A tyrosine on one helix of the target, a GTP-dependent dephospho-CoA kinase from Thermoprotei, lies among several hydrophobic side chains of the starting minibinder. That binder has 69 residues, forming three helices and a short strand.

Target sequence: MRTHLKLREELREACRIPLGVAIYREPREAVLLIRELIQAVRPPMLISVGDFVTANLWHSGLRPDIAIVDLRVMRRASERDVRGMLGKGYVVLRCVNPPGTLTQDAITRVKDAVRAAEEGSRALLIVEGEEDLLALPAIAFAPDRSIVVYGLWLGAAVAVICHPYVKRGVKRFMREGFTEA

Starting binder: MTEEERERRARDLATLRAAIERYAEVGENRDEFRELLDRLDDLPDEEGPRLALARVGAAFGRFVVRDPE

Here is the predicted structure of the unmutated complex.
Amino acid sequence: MRTHLKLREELREACRIPLGVAIYREPREAVLLIRELIQAVRPPMLISVGDFVTANLWHSGLRPDIAIVDLRVMRRASERDVRGMLGKGYVVLRCVNPPGTLTQDAITRVKDAVRAAEEGSRALLIVEGEEDLLALPAIAFAPDRSIVVYGLWLGAAVAVICHPYVKRGVKRFMREGFTEA
Amino acid sequence: MTEEERERRARDLATLRAAIERYAEVGENRDEFRELLDRLDDLPDEEGPRLALARVGAAFGRFVVRDPE
């Protein structure tokens, strides 16, 4: 039986702390600001976490090196359909990540996606379950100065520049903020 | 583009620039970086995971783009 890490219930509010620039604007304006940040930082890797964020970046012409999305986008009509990414040379990876958990399978697949991107590929990680907690390993394992973009609860976007200090804080949270199930 | 929209854009871009400068400044300033790392290493076990994210937020997540009230 594989071990699942469950987020400690008392830490759910802590996961809402923005770990980078928080943009409380409608999606089109948020993407324009994220584009400005990317052009200024010139990150070695761009990672998007969430169907909504990924679709909006994609349709603006941005091409994440790693996109982490769930199966719900593949099954439902949405504002943006990330299915088009399958035909654009993305390596497809899959994992299982039940709500409120961070599974070893999911962590391993995020590391695999980072490795593939470091080797010059682009990766689409399709999550069976919920993908939002995978922002944590994405930040933790991305190369220094990479940008990870994820959505906050009320539709705000957060753009994280993966400074070593940020990565270390996230790694500590991953190590200590979950319990084995 | 209206004058108000121009001013908002300028403010937004200034916020992004400040965030970029903060990340660069800490990365270049060995003493500040060491102090930040020490604060993460010294976190109490009972509150360590919560404080780790809170300290990241305080140091790097304080840059917020929002509509004026």

The tyrosine is the target's Tyr165. All structures here are predicted, and every binding outcome is computed from them rather than measured. Each set of replacements is made in the binder and compared with the working design, the best so far.

## Design 1: positions 43 and 63

Leu43 to Tyr alters a loop residue that rests on the target's Arg172, and Phe63 to Tyr a strand residue against the target's Val21. The predicted call: far worse. No reliable pose emerges, so neither tyrosine can be singled out.

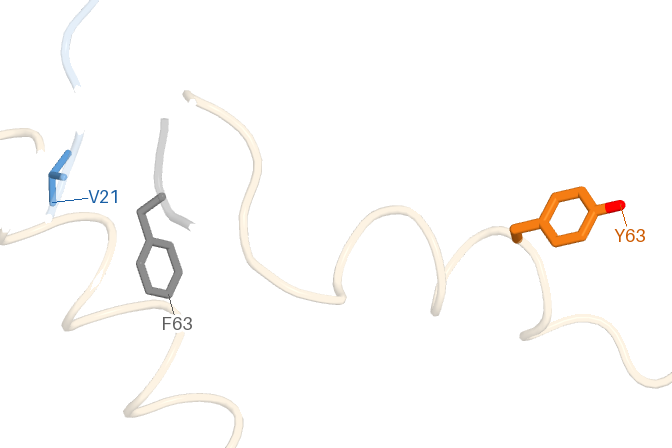
Phe63 to Tyr near the target's Val21, overlaid on the earlier pose, with the old side chain gray, the new one orange and target residues blue. Throughout, dashed lines are the polar contacts of just the one model drawn; the text counts only contacts that most of the models share.

## Design 2: positions 45 and 53

Asp45, which grazes the target's Arg172, becomes Asn. Leu53, nestled against the target's Ala14, Leu19 and Phe173, becomes Phe. Predicted affinity is severely compromised, and the complex cannot be modelled with confidence. The ring may be too large for this hydrophobic recess, although it is not tested alone.

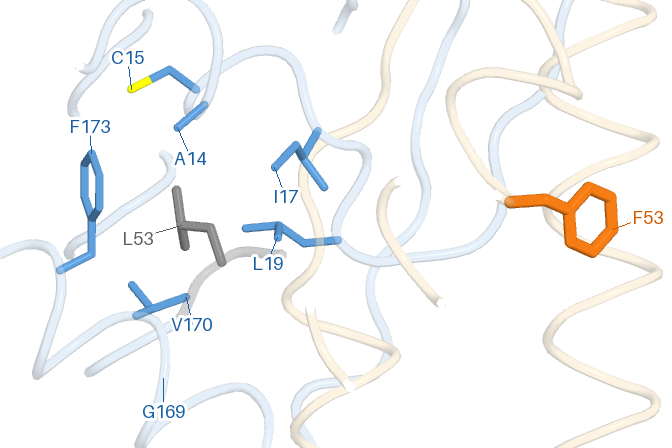
Leu53 to Phe on the earlier pose, among target residues including Ala14, Leu19 and Phe173.

## Design 3: positions 43 and 57

Leu43 to Asp revisits the contact with the target's Arg172, while Gly57 to Leu adds a side chain beside the target's Ile17 and Pro18. With both in place, predicted binding falls. Asp43 keeps a backbone hydrogen bond to that arginine but loses the packing. Leu57 reaches the target's Ile17, Pro18 and Leu19, yet binder Leu36 and Leu40 leave the target's Tyr165. Added bulk may shift the binder.

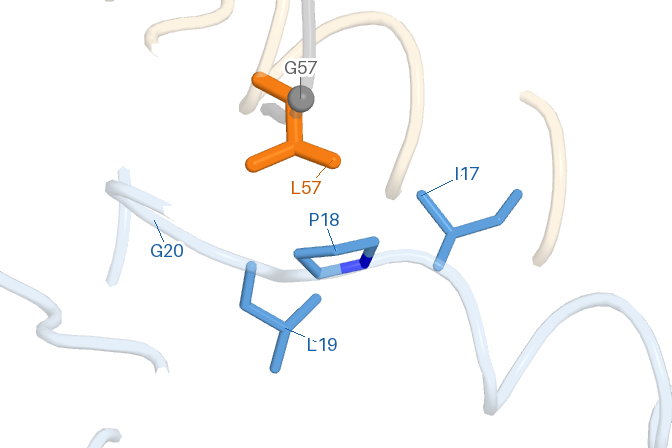
Gly57 to Leu beside the target's Ile17, Pro18, Leu19 and Gly20.

## Design 4: positions 48 and 57

Gly48 to Arg and Gly57 to Ile enlarge residues that only brush the target, at Arg172 and at Ile17 and Pro18 respectively. For predicted binding, the pair is strongly detrimental, leaving no trustworthy pose. Both designs that enlarge position 57 fare poorly, which suggests limited room, though each carries another replacement.

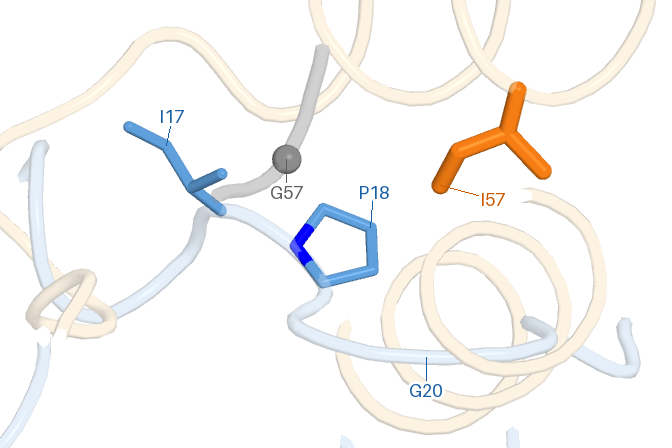
Gly57 to Ile on the earlier pose, near the target's Ile17, Pro18 and Gly20.

## Design 5: position 8

Arg8 to Trp replaces a first-helix residue that lies along the target's Arg25 and forms a salt bridge with its Glu29. The computed call: far worse. The model finds no dependable pose. Tryptophan cannot make that salt bridge, and its rigid ring probably fits less easily than a flexible arginine.

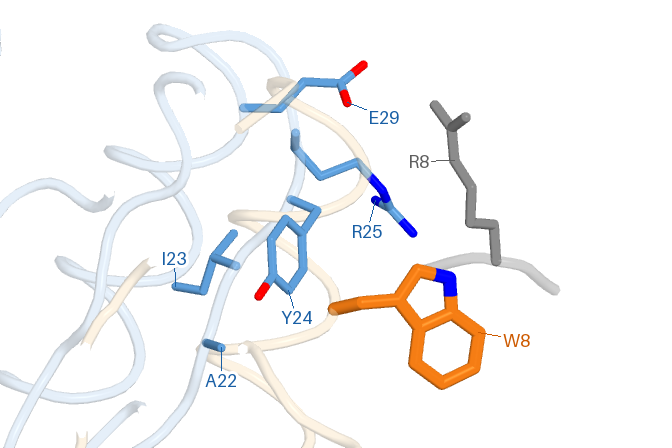
Arg8 to Trp on the earlier pose, near the target's Tyr24, Arg25 and Glu29.

## Design 6: position 33

Phe33 to Tyr adds a hydroxyl to a second-helix ring touching the target's His163, Pro164 and Tyr165. Predicted affinity is improved, and this becomes the working design. Tyr33 retains the contacts with the target's His163 and Tyr165. No new hydrogen bond appears, so the contacts leave the gain unexplained.

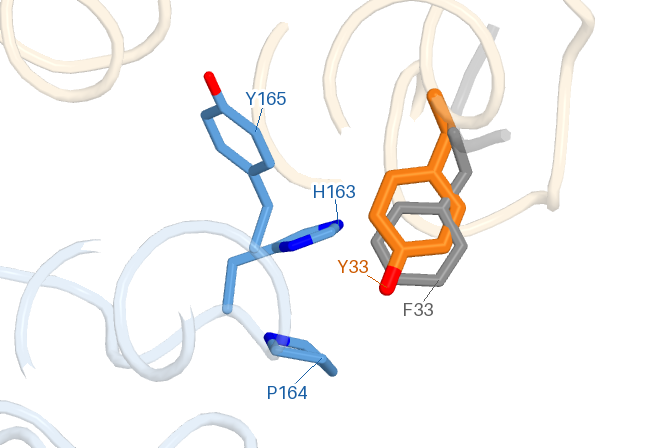
Phe33 to Tyr beside the target's His163, Pro164 and Tyr165.

## Design 7: positions 34 and 48

Arg34 to Gly removes a side chain with no steady target contact, and Gly48 to Arg adds one near the target's Arg172. With these in place, predicted binding rises, and both are carried forward.

Arg48 sits near a like charge, hardly an obvious benefit. However, Gly34 makes a backbone hydrogen bond to the target's Arg168, binder Asp38 gains a salt bridge with it, and binder Leu37 reaches the target's Gly169 and Arg172. The second helix seems to resettle, giving up some packing on the target's His163 and Tyr165. Credit cannot be divided, but tolerance of Arg48 here casts more suspicion on Ile57 in design 4.

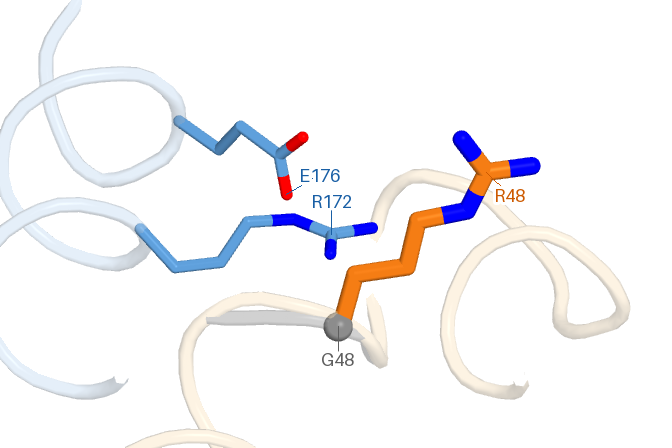
Gly48 to Arg near the target's Arg172 and Glu176.

## Design 8: positions 46 and 50

In the third helix, Glu46 to Val changes a residue skimming the target's Arg8, and Arg50 to Asp one resting on its Ala14. The combination is predicted to be highly detrimental. With no credible pose, the cause is uncertain; a short aspartate may be unable to reproduce the arginine's packing.

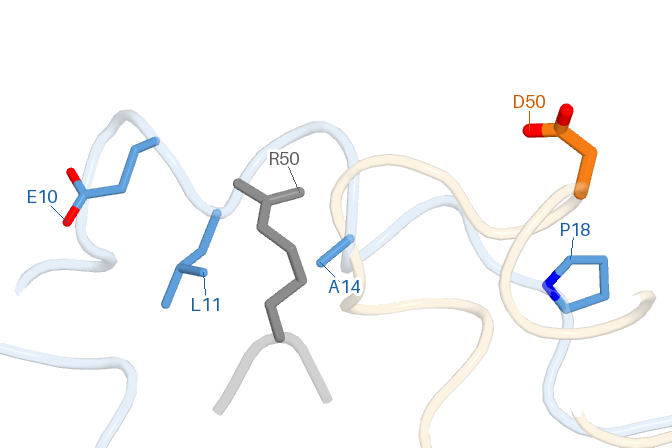
Arg50 to Asp on the earlier pose, near the target's Glu10, Leu11, Ala14 and Pro18.

## Design 9: positions 33 and 41

Tyr33 to Met replaces a ring lying on the target's Tyr165. Asp41 to Trp removes an acid now paired with the target's Arg172, though also near its Glu176. The predicted call: worse. Neither new side chain holds a steady contact, and binder Leu37 loses the target's Arg168, Gly169 and Arg172. The second helix probably loses anchorage.

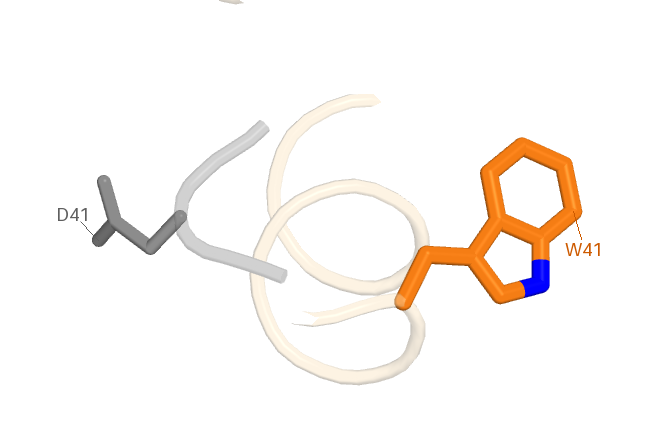
Asp41 to Trp, with the old binder overlaid on the new pose and no target residue near enough to draw.

## Design 10: positions 33 and 60

Tyr33 to Pro again changes a partner of the target's Tyr165, and Phe60 to Leu shrinks a ring spanning the target's His163, Tyr165 and Val166. Computed affinity is badly compromised. Pro33 still touches the tyrosine, but Leu60 keeps only the valine. Lost coverage and proline's tendency to disrupt helices could both contribute.

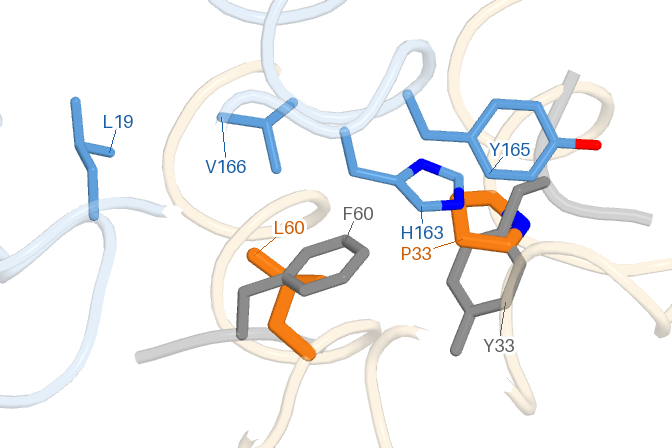
Phe60 to Leu and Tyr33 to Pro, with the target's Leu19, His163, Tyr165 and Val166.

## Design 11: positions 27 and 65

Gly27 to Glu changes a residue with a backbone hydrogen bond to the target's His163. Val65 to Ile changes one that pairs with the target's strand at Ala22 and Tyr24 and touches its Ile23 and Arg25. With both in place, modelled binding rises, giving a new working design.

The backbone bonds survive. Glu27 adds a side-chain hydrogen bond to the histidine, while Ile65 extends to the target's Val21 and Leu33. Isoleucine keeps valine's strand-friendly branching with an extra carbon for packing. Either replacement, or both, could explain the gain.

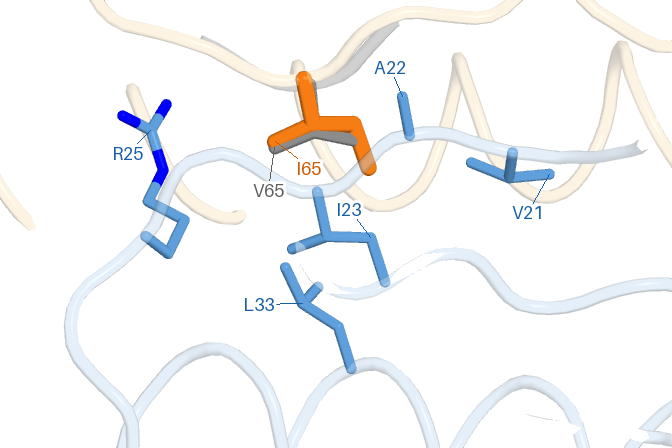
Val65 to Ile among the target's Val21, Ala22, Ile23, Arg25 and Leu33.

## Design 12: positions 27 and 67

Glu27 to Gln removes the charge from a hydrogen-bonding partner of the target's His163, and Asp67 to Glu lengthens an acid paired with its Arg25. For predicted binding, the pair is roughly neutral and is not kept. Both interactions persist, suggesting that position 27 can do its job without a negative charge.

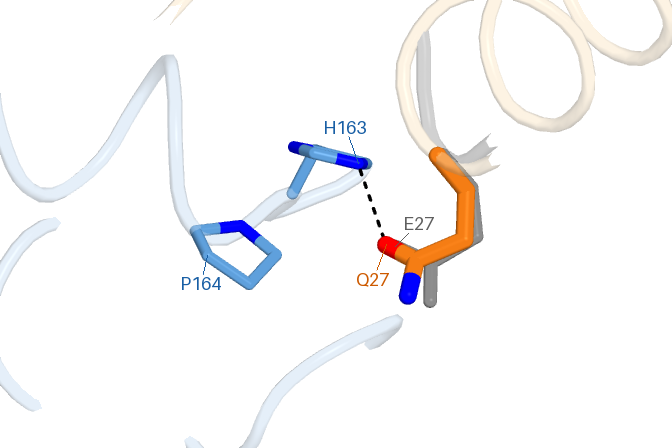
Glu27 to Gln beside the target's His163 and Pro164.

## Design 13: position 49

Pro49 to Asp changes a third-helix residue fitted against the target's Leu11, Phe173, Glu176 and Gly177. The computed call: worse. Asp49 gains a salt bridge with the target's Arg8, but loses its Phe173 and sits near the like charge of its Glu176. A new ion pair apparently does not repay the lost nonpolar fit.

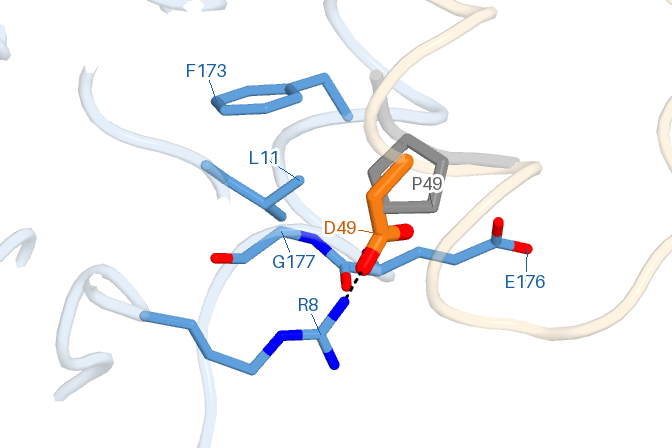
Pro49 to Asp among the target's Arg8, Leu11, Phe173, Glu176 and Gly177.

## Design 14: positions 30 and 34

Arg30 to Leu and Gly34 to Glu alter marginal contacts, the first with the target's His163 and Pro164, the second with its Tyr165 and Arg168. Predicted affinity is essentially unaltered, so the working design stands. Leu30 packs against the tyrosine and Glu34 forms a salt bridge with the arginine, but binder Glu27 loses its side-chain bond to the histidine. Gains and losses may cancel.

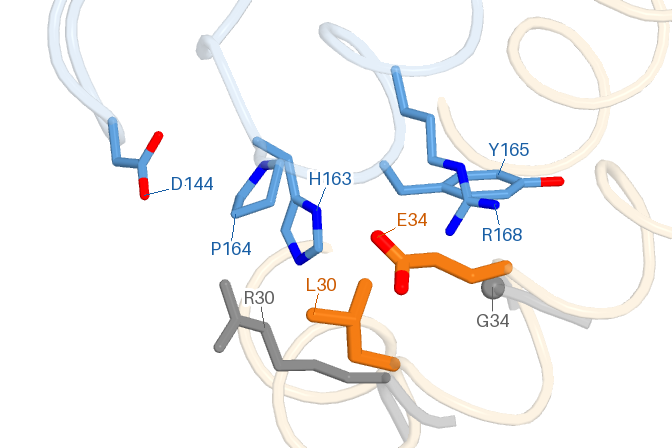
Gly34 to Glu and Arg30 to Leu, near the target's His163, Pro164, Tyr165 and Arg168.

## Design 15: position 60

Phe60 to Leu, now alone, replaces the ring across the target's His163, Tyr165 and Val166. With leucine in place, predicted binding falls. Again only the valine contact remains, and binder Leu53 also loses the target's Leu19. The broad aromatic face seems necessary to span this patch.

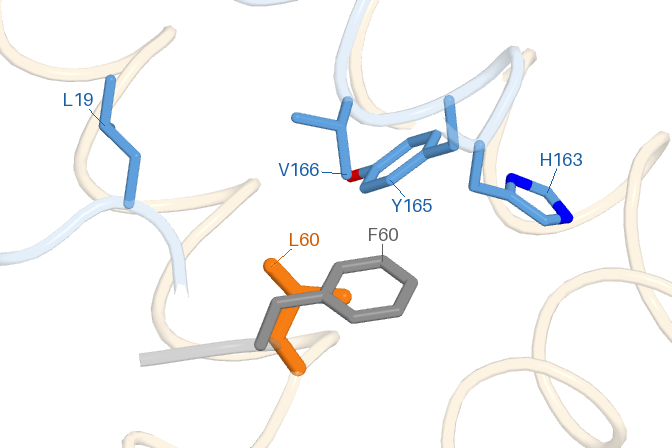
Phe60 to Leu, with the target's Leu19, His163, Tyr165 and Val166.

## Design 16: positions 27 and 66

Glu27 to Lys reverses the charge facing the target's His163, and Arg66 to Asn shortens a loop residue lying on its Tyr24. For modelled binding, the pair is strongly detrimental. Asn66 keeps that packing and adds a backbone hydrogen bond to the target's Arg25, whereas Lys27 loses both bonds to the histidine. Lysine is the likelier cause, since its side chain, unlike those of Glu and Gln, cannot accept a hydrogen bond.

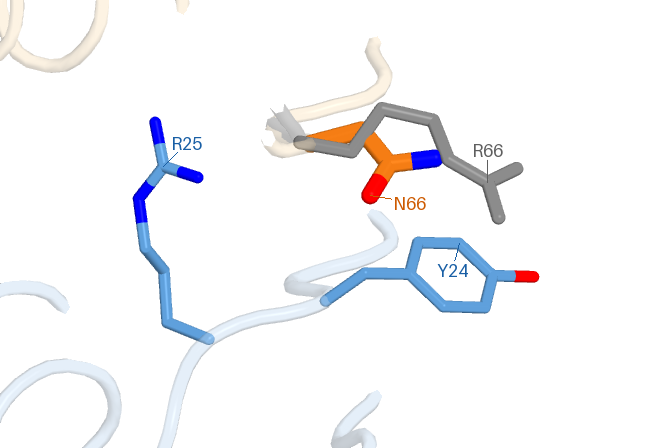
Arg66 to Asn beside the target's Tyr24 and Arg25.

## What the target wants

The best overall is design 11, predicted to bind far better than the start. It carries Gly27 to Glu, Phe33 to Tyr, Arg34 to Gly, Gly48 to Arg and Val65 to Ile.

Final binder: MTEEERERRARDLATLRAAIERYAEVEENRDEYGELLDRLDDLPDEERPRLALARVGAAFGRFVIRDPE

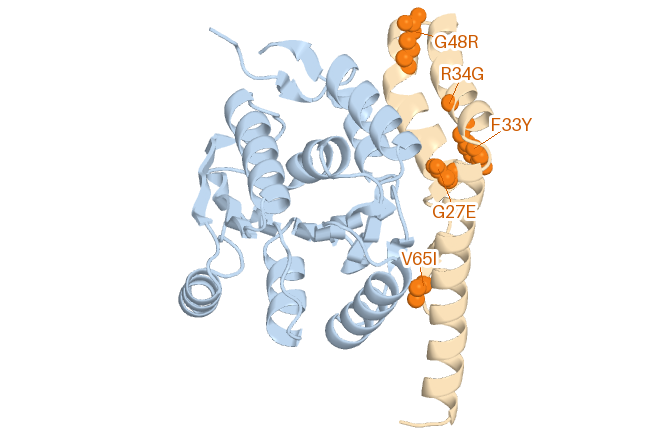
The final complex, with the target pale blue, the binder pale orange and side chains that differ from the start as orange spheres.

The predictions favor aromatic rings at binder positions 33 and 60 around the target's Tyr165, and a hydrogen-bond acceptor at 27 for its His163. They favor compact nonpolar residues, Pro49 and Leu53, against the target's Phe173, and a branched hydrophobic residue at 65, where the two strands pair.

Charged contacts complete the modelled interface: binder Arg8 meets the target's Glu29, binder acids at 38 and 41 meet its Arg168 and Arg172, and either Asp or Glu at 67 meets its Arg25.

The predictions disfavor Trp8, Asp49 and Leu60 in the binder, each tested alone. Paired replacements also caution against bulk at 53 or 57, lysine at 27, and giving up the ring at 33.